The target is 50S ribosomal protein L25 from a Gemmatimonadota bacterium.

Target sequence: MTMEAKIDLETRTGSGKGGARRLRRTGRVPGVIYGGGGDNVLVSMQARETANLLRAVPVKETVFELSVDGGEVEHARIREVQVHPYRPELIHVDFLRVQPDAAGDD

Starting nanobody, numbered sequentially along the chain: QVQLVESGGGLVQPGRSLRLSCAASGYTVSSLPSAWYRQAPGKQRELVASISVSGSTKYADSVKGRFTISRDNGKNTVYLQMNSLKPEDTAVYYCNVGNGYYWGQGTQVTVSS

The two are predicted to dock like this:
């Protein structure tokens, strides 16, 4: 069974003085895309929508479709999700690039 | 929190059409697969139509050619266009997201003369 999930990401463009804490106050969560032989890309995503999406899928077994700044989809697994220790709130998400069919064909 | 709110059900005569809507909040409809299920009294809930993240559609044999699933990403809404309705289509119709994870409350469709 193939799980499909797509996350819309933006490259980080700070508004005013930057920082992960300020980004989270605007309802976004910082993350990073790395691996696959490419450069690391700093990204952000909508906090509430992403949290709700992650609850609906088996995160460890899902290959996510990532759309960065509306561009072509990349495929990634989530390597790590940092969550707030006292609130159901995302802190940071690490994406590891994979080949498009990694969930079904390694 | 995710909310899925169905609307558009009602009582109609055979051969008529209805359009069901599933307005979503708390997530983006293009991010997860969506589906419509229905359940008639005394029967198991059955898949009617589904639409994948990429836009591929699938239909139950009993509704092929009559029903169409679609989505409008600008309105964050999934639709079920139901044409040529039959008494056998009478059921509560449920919107589903995430392959069974998020469900709406259901909307009643009754096809009767």
């Amino acid at each position: 069974m193939t799980m499909e999930a797509k996350i819309d990401l933006e490259t980080r463009t700070g508004s005013g003085k930057g920082g992960a804490r300020r980004l989270r106050r605007t309802g976004r969560v910082p993350g990073v895309i790395y691996g696959g032989g490419g450069d690391n890309v700093l990204v952000s995503m909508q906090a509430r929508e992403t949290a709700n999406l992650l609850r609906a899928v088996p995160v460890k077994e899902t290959v996510f479709e990532l759309s960065v700044d509306g561009g072509e989809v990349e495929h990634a697994r989530i390597r790590e999700v940092q969550v707030h220790p006292y609130r159901p709130e995302l802190i940071h998400v690490d994406f590891l690039r994979v080949q498009p069919d990694a969930a079904g064909d390694d | 929190q995710v909310q899925l709110v169905e609307s558009g059900g009602g009582l109609v005569q055979p051969g008529r059409s209805l359009r069901l809507s599933c307005a979503a909040s708390g997530y983006t409809v293009s991010s997860l697969p969506s589906a419509w299920y229905r359940q008639a009294p005394g029967k198991q809930r059955e898949l009617v139509a589904s639409i994948s993240v990429s836009g591929s559609t699938k239909y139950a044999d009993s509704v092929k050619g009559r029903f169409t699933i679609s989505r409008d990403n600008g309105k964050n809404t999934v639709y079920l266009q139901m044409n040529s309705l039959k008494p056998e289509d009478t059921a509560v119709y449920y919107c589903n997201v995430g392959n069974g994870y998020y469900w709406g409350q259901g909307t009643q469709v009754t096809v009767s003369s």

All structures, and all effects on binding drawn from them, were computed rather than measured.

## Step 1: S31L and N99R

With S31L in CDR1 and N99R in CDR3, computed binding went down sharply. In the template, the starting nanobody, Ser31 hydrogen-bonded to the backbone of target Lys6 through both its backbone and its side chain, while Asn99 only grazed target Met3. Leucine cannot make that side-chain bond, but the variant had no reliable pose to show whether this mattered.

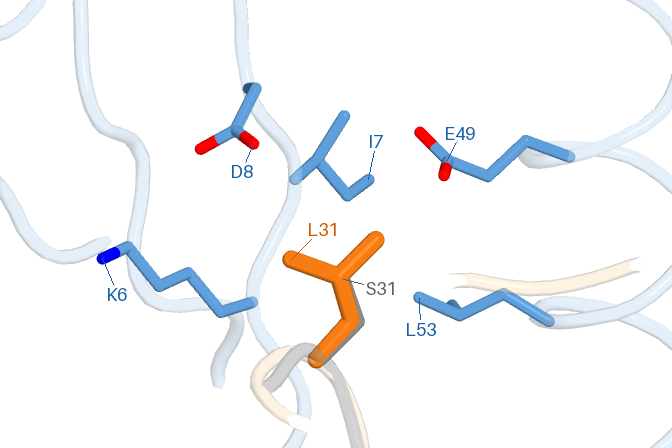
S31L near target Lys6, Glu49 and Leu53, with the old side chain gray, the new one orange and target residues blue. Dashes in these pictures mark polar contacts in a single prediction; the description keeps to bonds found in a majority of the models.

## Step 2: S31L and S52D

Pairing S31L with S52D in CDR2 gave a far poorer predicted binder. Ser52 lay at the edge of target Glu4, so an aspartate might have brought like charges together. No convincing complex emerged to test that idea.

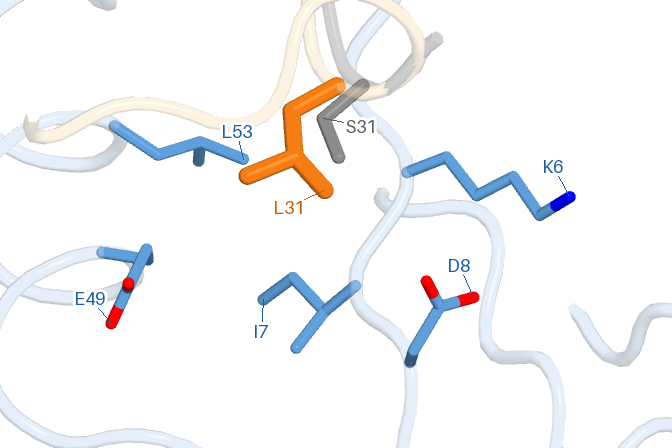
S31L overlaid on the template's pose, near target Lys6, Glu49 and Leu53.

## Step 3: V53T and Y101R

V53T in CDR2 with Y101R in CDR3 was predicted to be strongly deleterious. Val53 had packed against target Glu4 and Lys6, its backbone bonding to Glu4. Tyr101 had rested on target Arg55 and Ala56 and hydrogen-bonded to the Arg55 backbone. Both anchors changed at once, and the pose became uncertain.

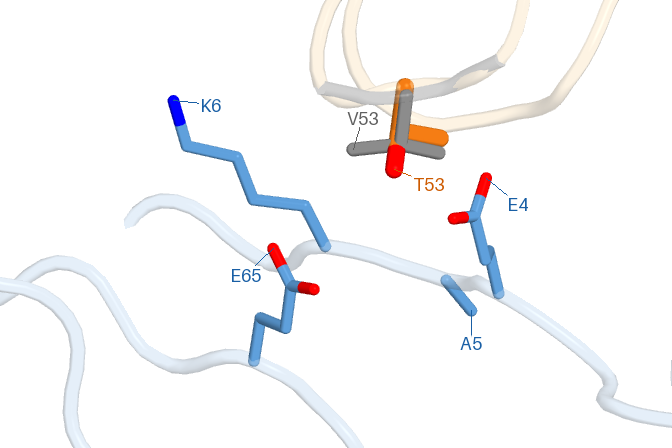
V53T overlaid on the template's pose, near target Glu4, Lys6 and Glu65.

## Step 4: S31R and L32N

The CDR1 pair S31R and L32N was predicted to bind much worse, with no dependable pose. Leu32 had covered target Ala5 and Leu53, a nonpolar patch that asparagine probably suits poorly. Arginine at 31 may also have been unwelcome beside target Lys6.

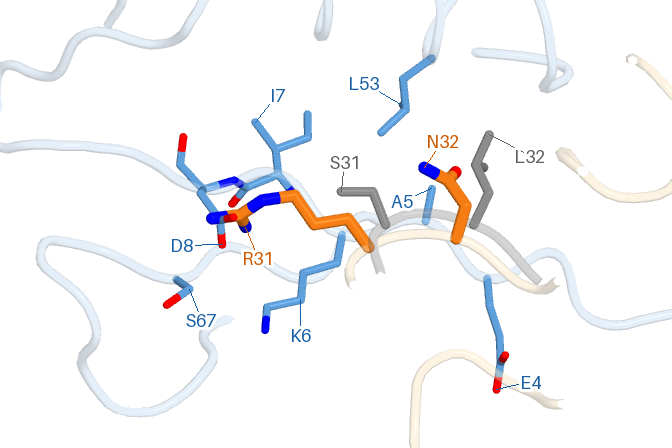
S31R and L32N overlaid on the template's pose, near target Ala5, Lys6 and Leu53.

## Step 5: G98D and Y101W

Computed binding fell steeply with G98D and Y101W in CDR3. Gly98 had just brushed target Ala56, whose methyl group offers a carboxylate nothing, and tryptophan lacks the hydroxyl with which Tyr101 could reach the target's Arg55 backbone. Either might explain why the model did not settle.

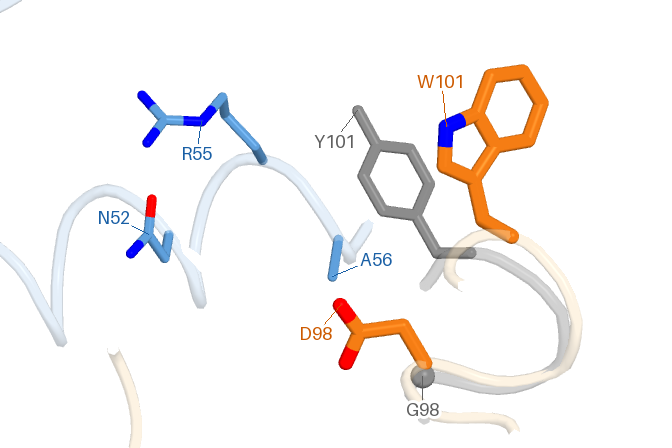
G98D and Y101W overlaid on the template's pose, near target Asn52, Arg55 and Ala56.

## Step 6: G98L and N99A

Another CDR3 pair, G98L and N99A, was predicted to be severely damaging. Gly98 and Asn99 had made only glancing contact with target Ala56 and Met3, respectively, too little to explain the loss of a credible pose.

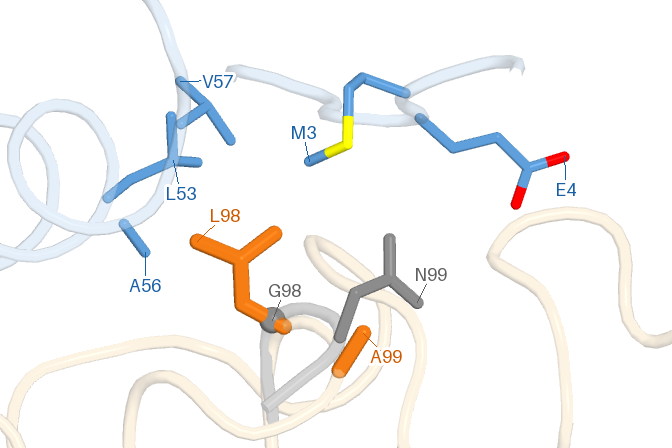
G98L and N99A overlaid on the template's pose, near target Met3, Ala56 and Val57.

## Step 7: P33Y and S54Y

P33Y in CDR1 and S54Y in CDR2 made a much poorer predicted binder. Pro33 had packed on target Glu4, with Ser54 just within reach of it. Two large rings may have crowded this spot, though no trustworthy complex was obtained.

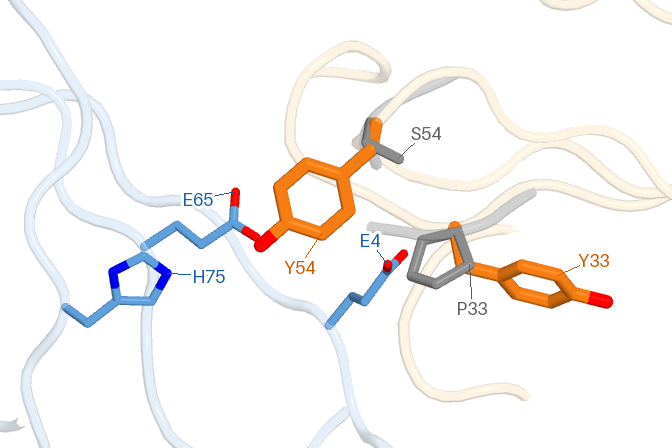
P33Y and S54Y overlaid on the template's pose, near target Glu4 and Glu65.

## Step 8: S31F and Y101R

The variant carrying S31F and Y101R was predicted to bind far worse and could not be placed with confidence. It gave up two hydroxyls, those of Ser31 near target Lys6 and Tyr101 near target Arg55, and their effects could not be separated.

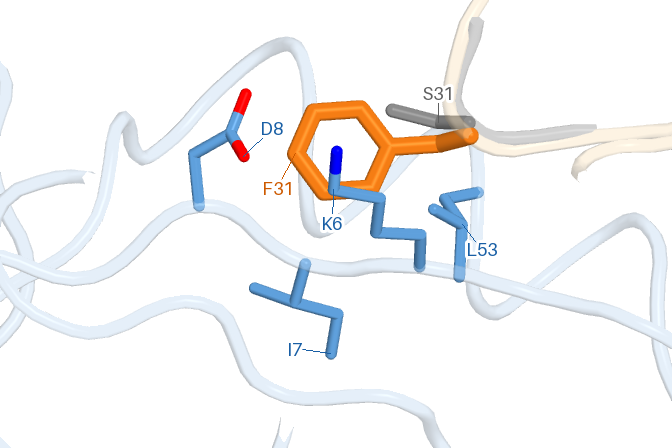
S31F overlaid on the template's pose, near target Lys6, Asp8 and Leu53.

## Step 9: S31T and Y102F

S31T with Y102F in CDR3 was predicted to be highly deleterious, conservative as both were. Tyr102 had packed on target Asn52 and Ala56 and hydrogen-bonded to the Asn52 backbone. Phenylalanine forfeits that bond, and threonine adds a branch near target Lys6, but the uncertain pose left the cause open.

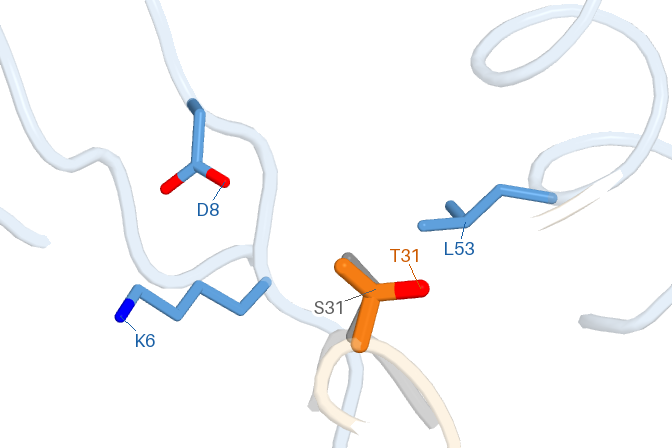
S31T near target Lys6, Asp8 and Leu53.

## Step 10: P33I and S52F

With P33I and S52F, computed binding dropped a long way and no clear pose remained. As in step 7, proline was removed and bulk added around target Glu4, so crowding or a more flexible CDR1 could have been responsible.

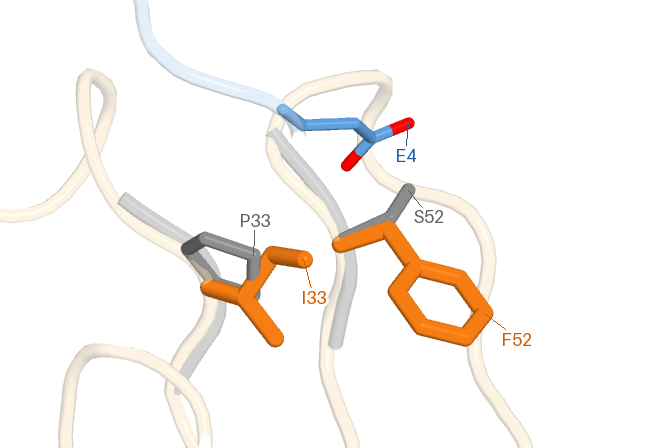
P33I and S52F overlaid on the template's pose, near target Glu4.

## Step 11: S31L and V53T

S31L together with V53T was predicted to be advantageous, and this variant became the template. Leu31 kept the backbone-to-backbone bond with target Lys6 and traded serine's side-chain bond for packing against Lys6, Leu53 and Glu49, whose hydrocarbon portions suit a leucine. Thr53 stayed against Lys6 and let go of Glu4, but hydrogen-bonded to target Glu65, which valine's side chain cannot do.

The nanobody also shifted. Its Thr28 gained packing and a hydrogen bond with Glu49 on the target's helix. Binder Val2 moved from target Asn52 to Ala56, Gly26 lost its bond to Asn52, and Tyr101 left target Arg55 for Met3 and Pro58. Each substitution had fared badly with other partners, so the credit belonged to the pair.

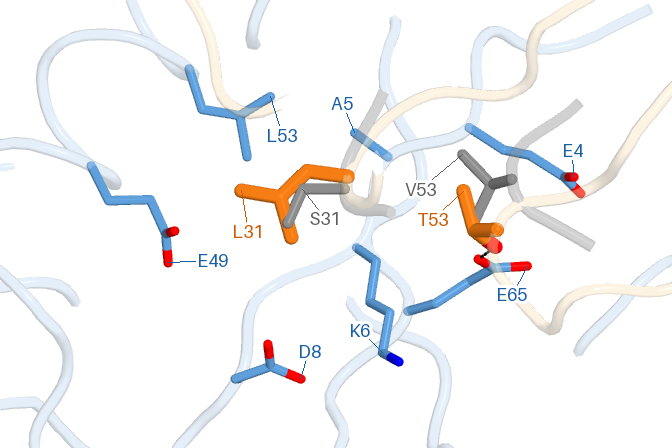
S31L and V53T near target Lys6, Glu49, Leu53 and Glu65.

## Step 12: G26Y and S30T

Against the new template, G26Y and S30T in CDR1 were predicted to be very damaging. Gly26 and Ser30 only skimmed target Asn52 and Lys6, respectively, so lost contacts hardly explained the unreliable pose. The loop may have needed glycine's conformational freedom.

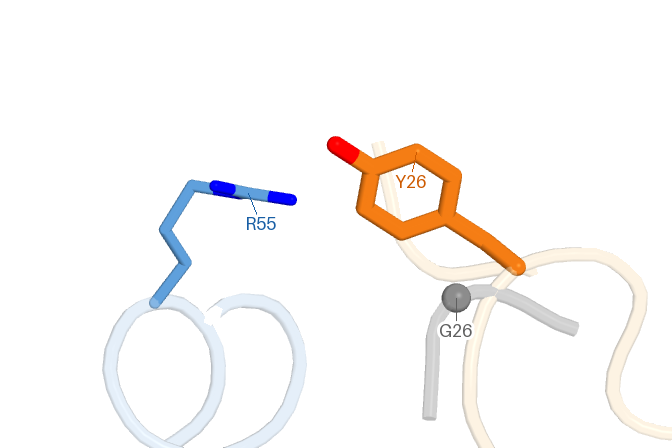
G26Y overlaid on the template's pose, near target Arg55.

## Step 13: G100L and Y101R

G100L and Y101R in CDR3 produced a far poorer predicted binder. Position 100 made no lasting target contact as either residue. Arg101 kept tyrosine's packing on target Pro58 but lost Met3. Binder Pro33 and Thr53 gained contacts with target Glu4, so the contacts did not account for so large a drop; leucine may have strained the loop.

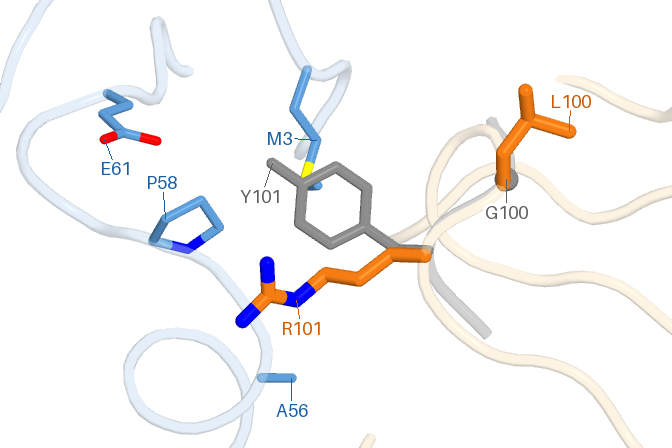
G100L and Y101R near target Met3, Ala56 and Pro58.

## Step 14: G98L and Y101R

G98L with Y101R was predicted to be neutral, leaving the template unchanged. Where Gly98 had scarcely reached target Met3, Leu98 packed on Met3 and Val57. Arg101 hydrogen-bonded to the backbone of target Ala56 but surrendered tyrosine's packing on Met3 and Pro58. Binder Pro33 and Thr53 again met target Glu4. Gains and losses apparently balanced.

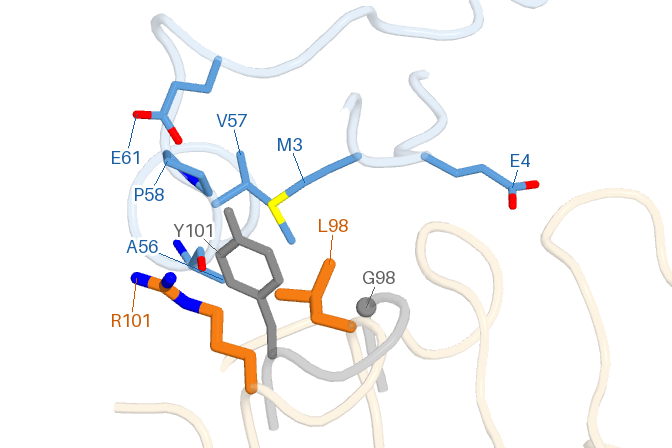
G98L and Y101R near target Met3, Ala56, Val57 and Pro58.

## Step 15: G98A and Y101R

Computed binding went up with G98A and Y101R, and both were carried forward. Ala98 packed on target Met3, while Arg101 both bonded to the target's Ala56 backbone and lay against Pro58. Binder Leu32 lost a contact with target Val57.

Only position 98 differed from step 14, so alanine was favored over leucine here. Its methyl group may have reached Met3 while leaving arginine room to settle on Pro58. Arginine's own contribution was never isolated.

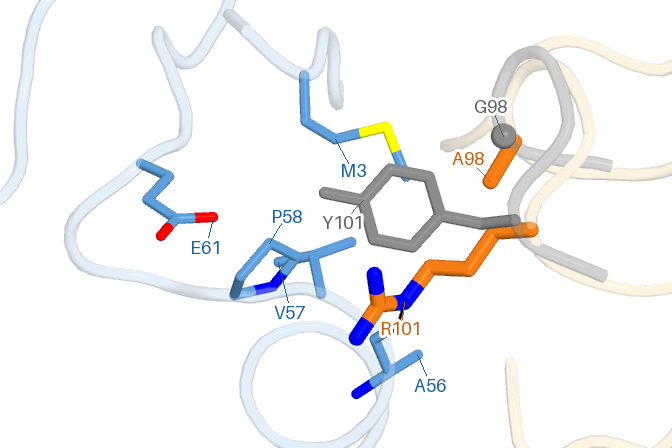
G98A and Y101R near target Met3, Ala56 and Pro58.

## Step 16: L31I and P33H

L31I and P33H in CDR1 were predicted to bind far worse than the updated template, without a well-defined pose. Isoleucine branches next to the backbone and may not reproduce Leu31's fit against target Lys6, Glu49 and Leu53. Pro33 had little contact left with target Glu4 but may have shaped the loop.

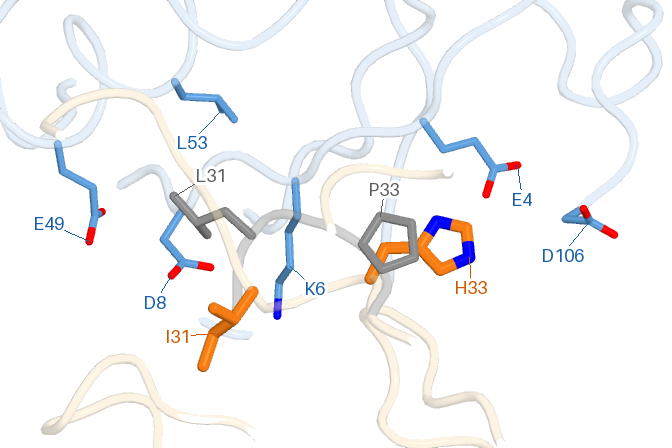
L31I and P33H overlaid on the template's pose, near target Glu4, Lys6 and Leu53.

## Step 17: S34H and N99R

S34H in CDR1 and N99R in CDR3 were predicted to be tolerated, with no real gain, and were not kept. Neither original residue had held a target contact, nor did His34. Arg99 formed a salt bridge with target Glu4, and binder Leu32 regained target Val57. The charge pair may have been too exposed to add much.

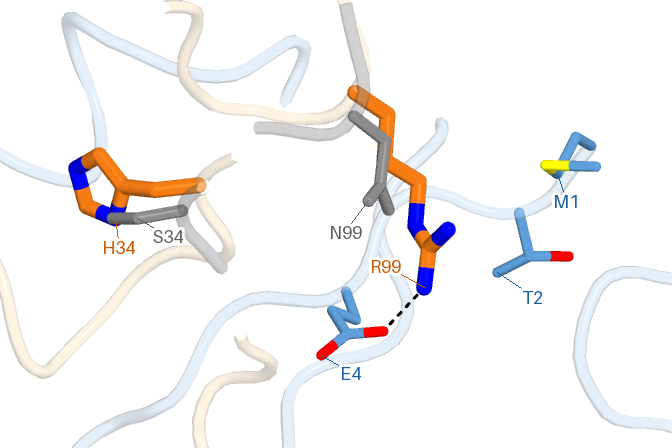
S34H and N99R near target Met1, Thr2 and Glu4.

## What the target wants

The best design came from step 15 and carried S31L, V53T, G98A and Y101R. It had a confidently modelled interface and was a far better predicted binder than the start.

Final sequence: QVQLVESGGGLVQPGRSLRLSCAASGYTVSLLPSAWYRQAPGKQRELVASISTSGSTKYADSVKGRFTISRDNGKNTVYLQMNSLKPEDTAVYYCNVANGRYWGQGTQVTVSS

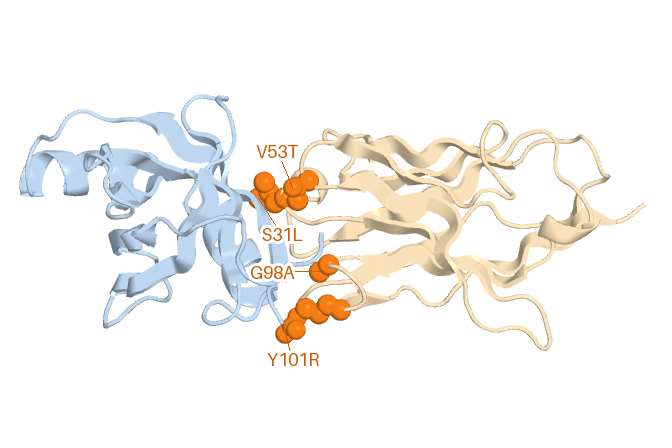
The final complex, with the target pale blue, the binder pale orange and the substituted side chains as orange spheres.

The predictions favor a nonpolar CDR1 center, with Leu31 against target Lys6, Glu49 and Leu53, backbone-paired to Lys6, and Leu32 on target Ala5 and Leu53. Small hydroxyl side chains flank it, Thr28 bonding to target Glu49 and Thr53 to target Glu65. In CDR3, they favor a small nonpolar residue at 98 against target Met3, and hydrogen-bond donors, Arg101 and Tyr102, at the target's Ala56 backbone, packing on Pro58 and Ala56, respectively.

They argue against replacing Pro33, adding bulk at Gly26 or Gly100, making Leu32 polar, removing Tyr102's hydroxyl, and putting large or acidic residues beside target Glu4 in CDR2. Each warning rests on paired substitutions and is tentative, since all four retained substitutions but G98A also appeared in variants predicted to bind far worse.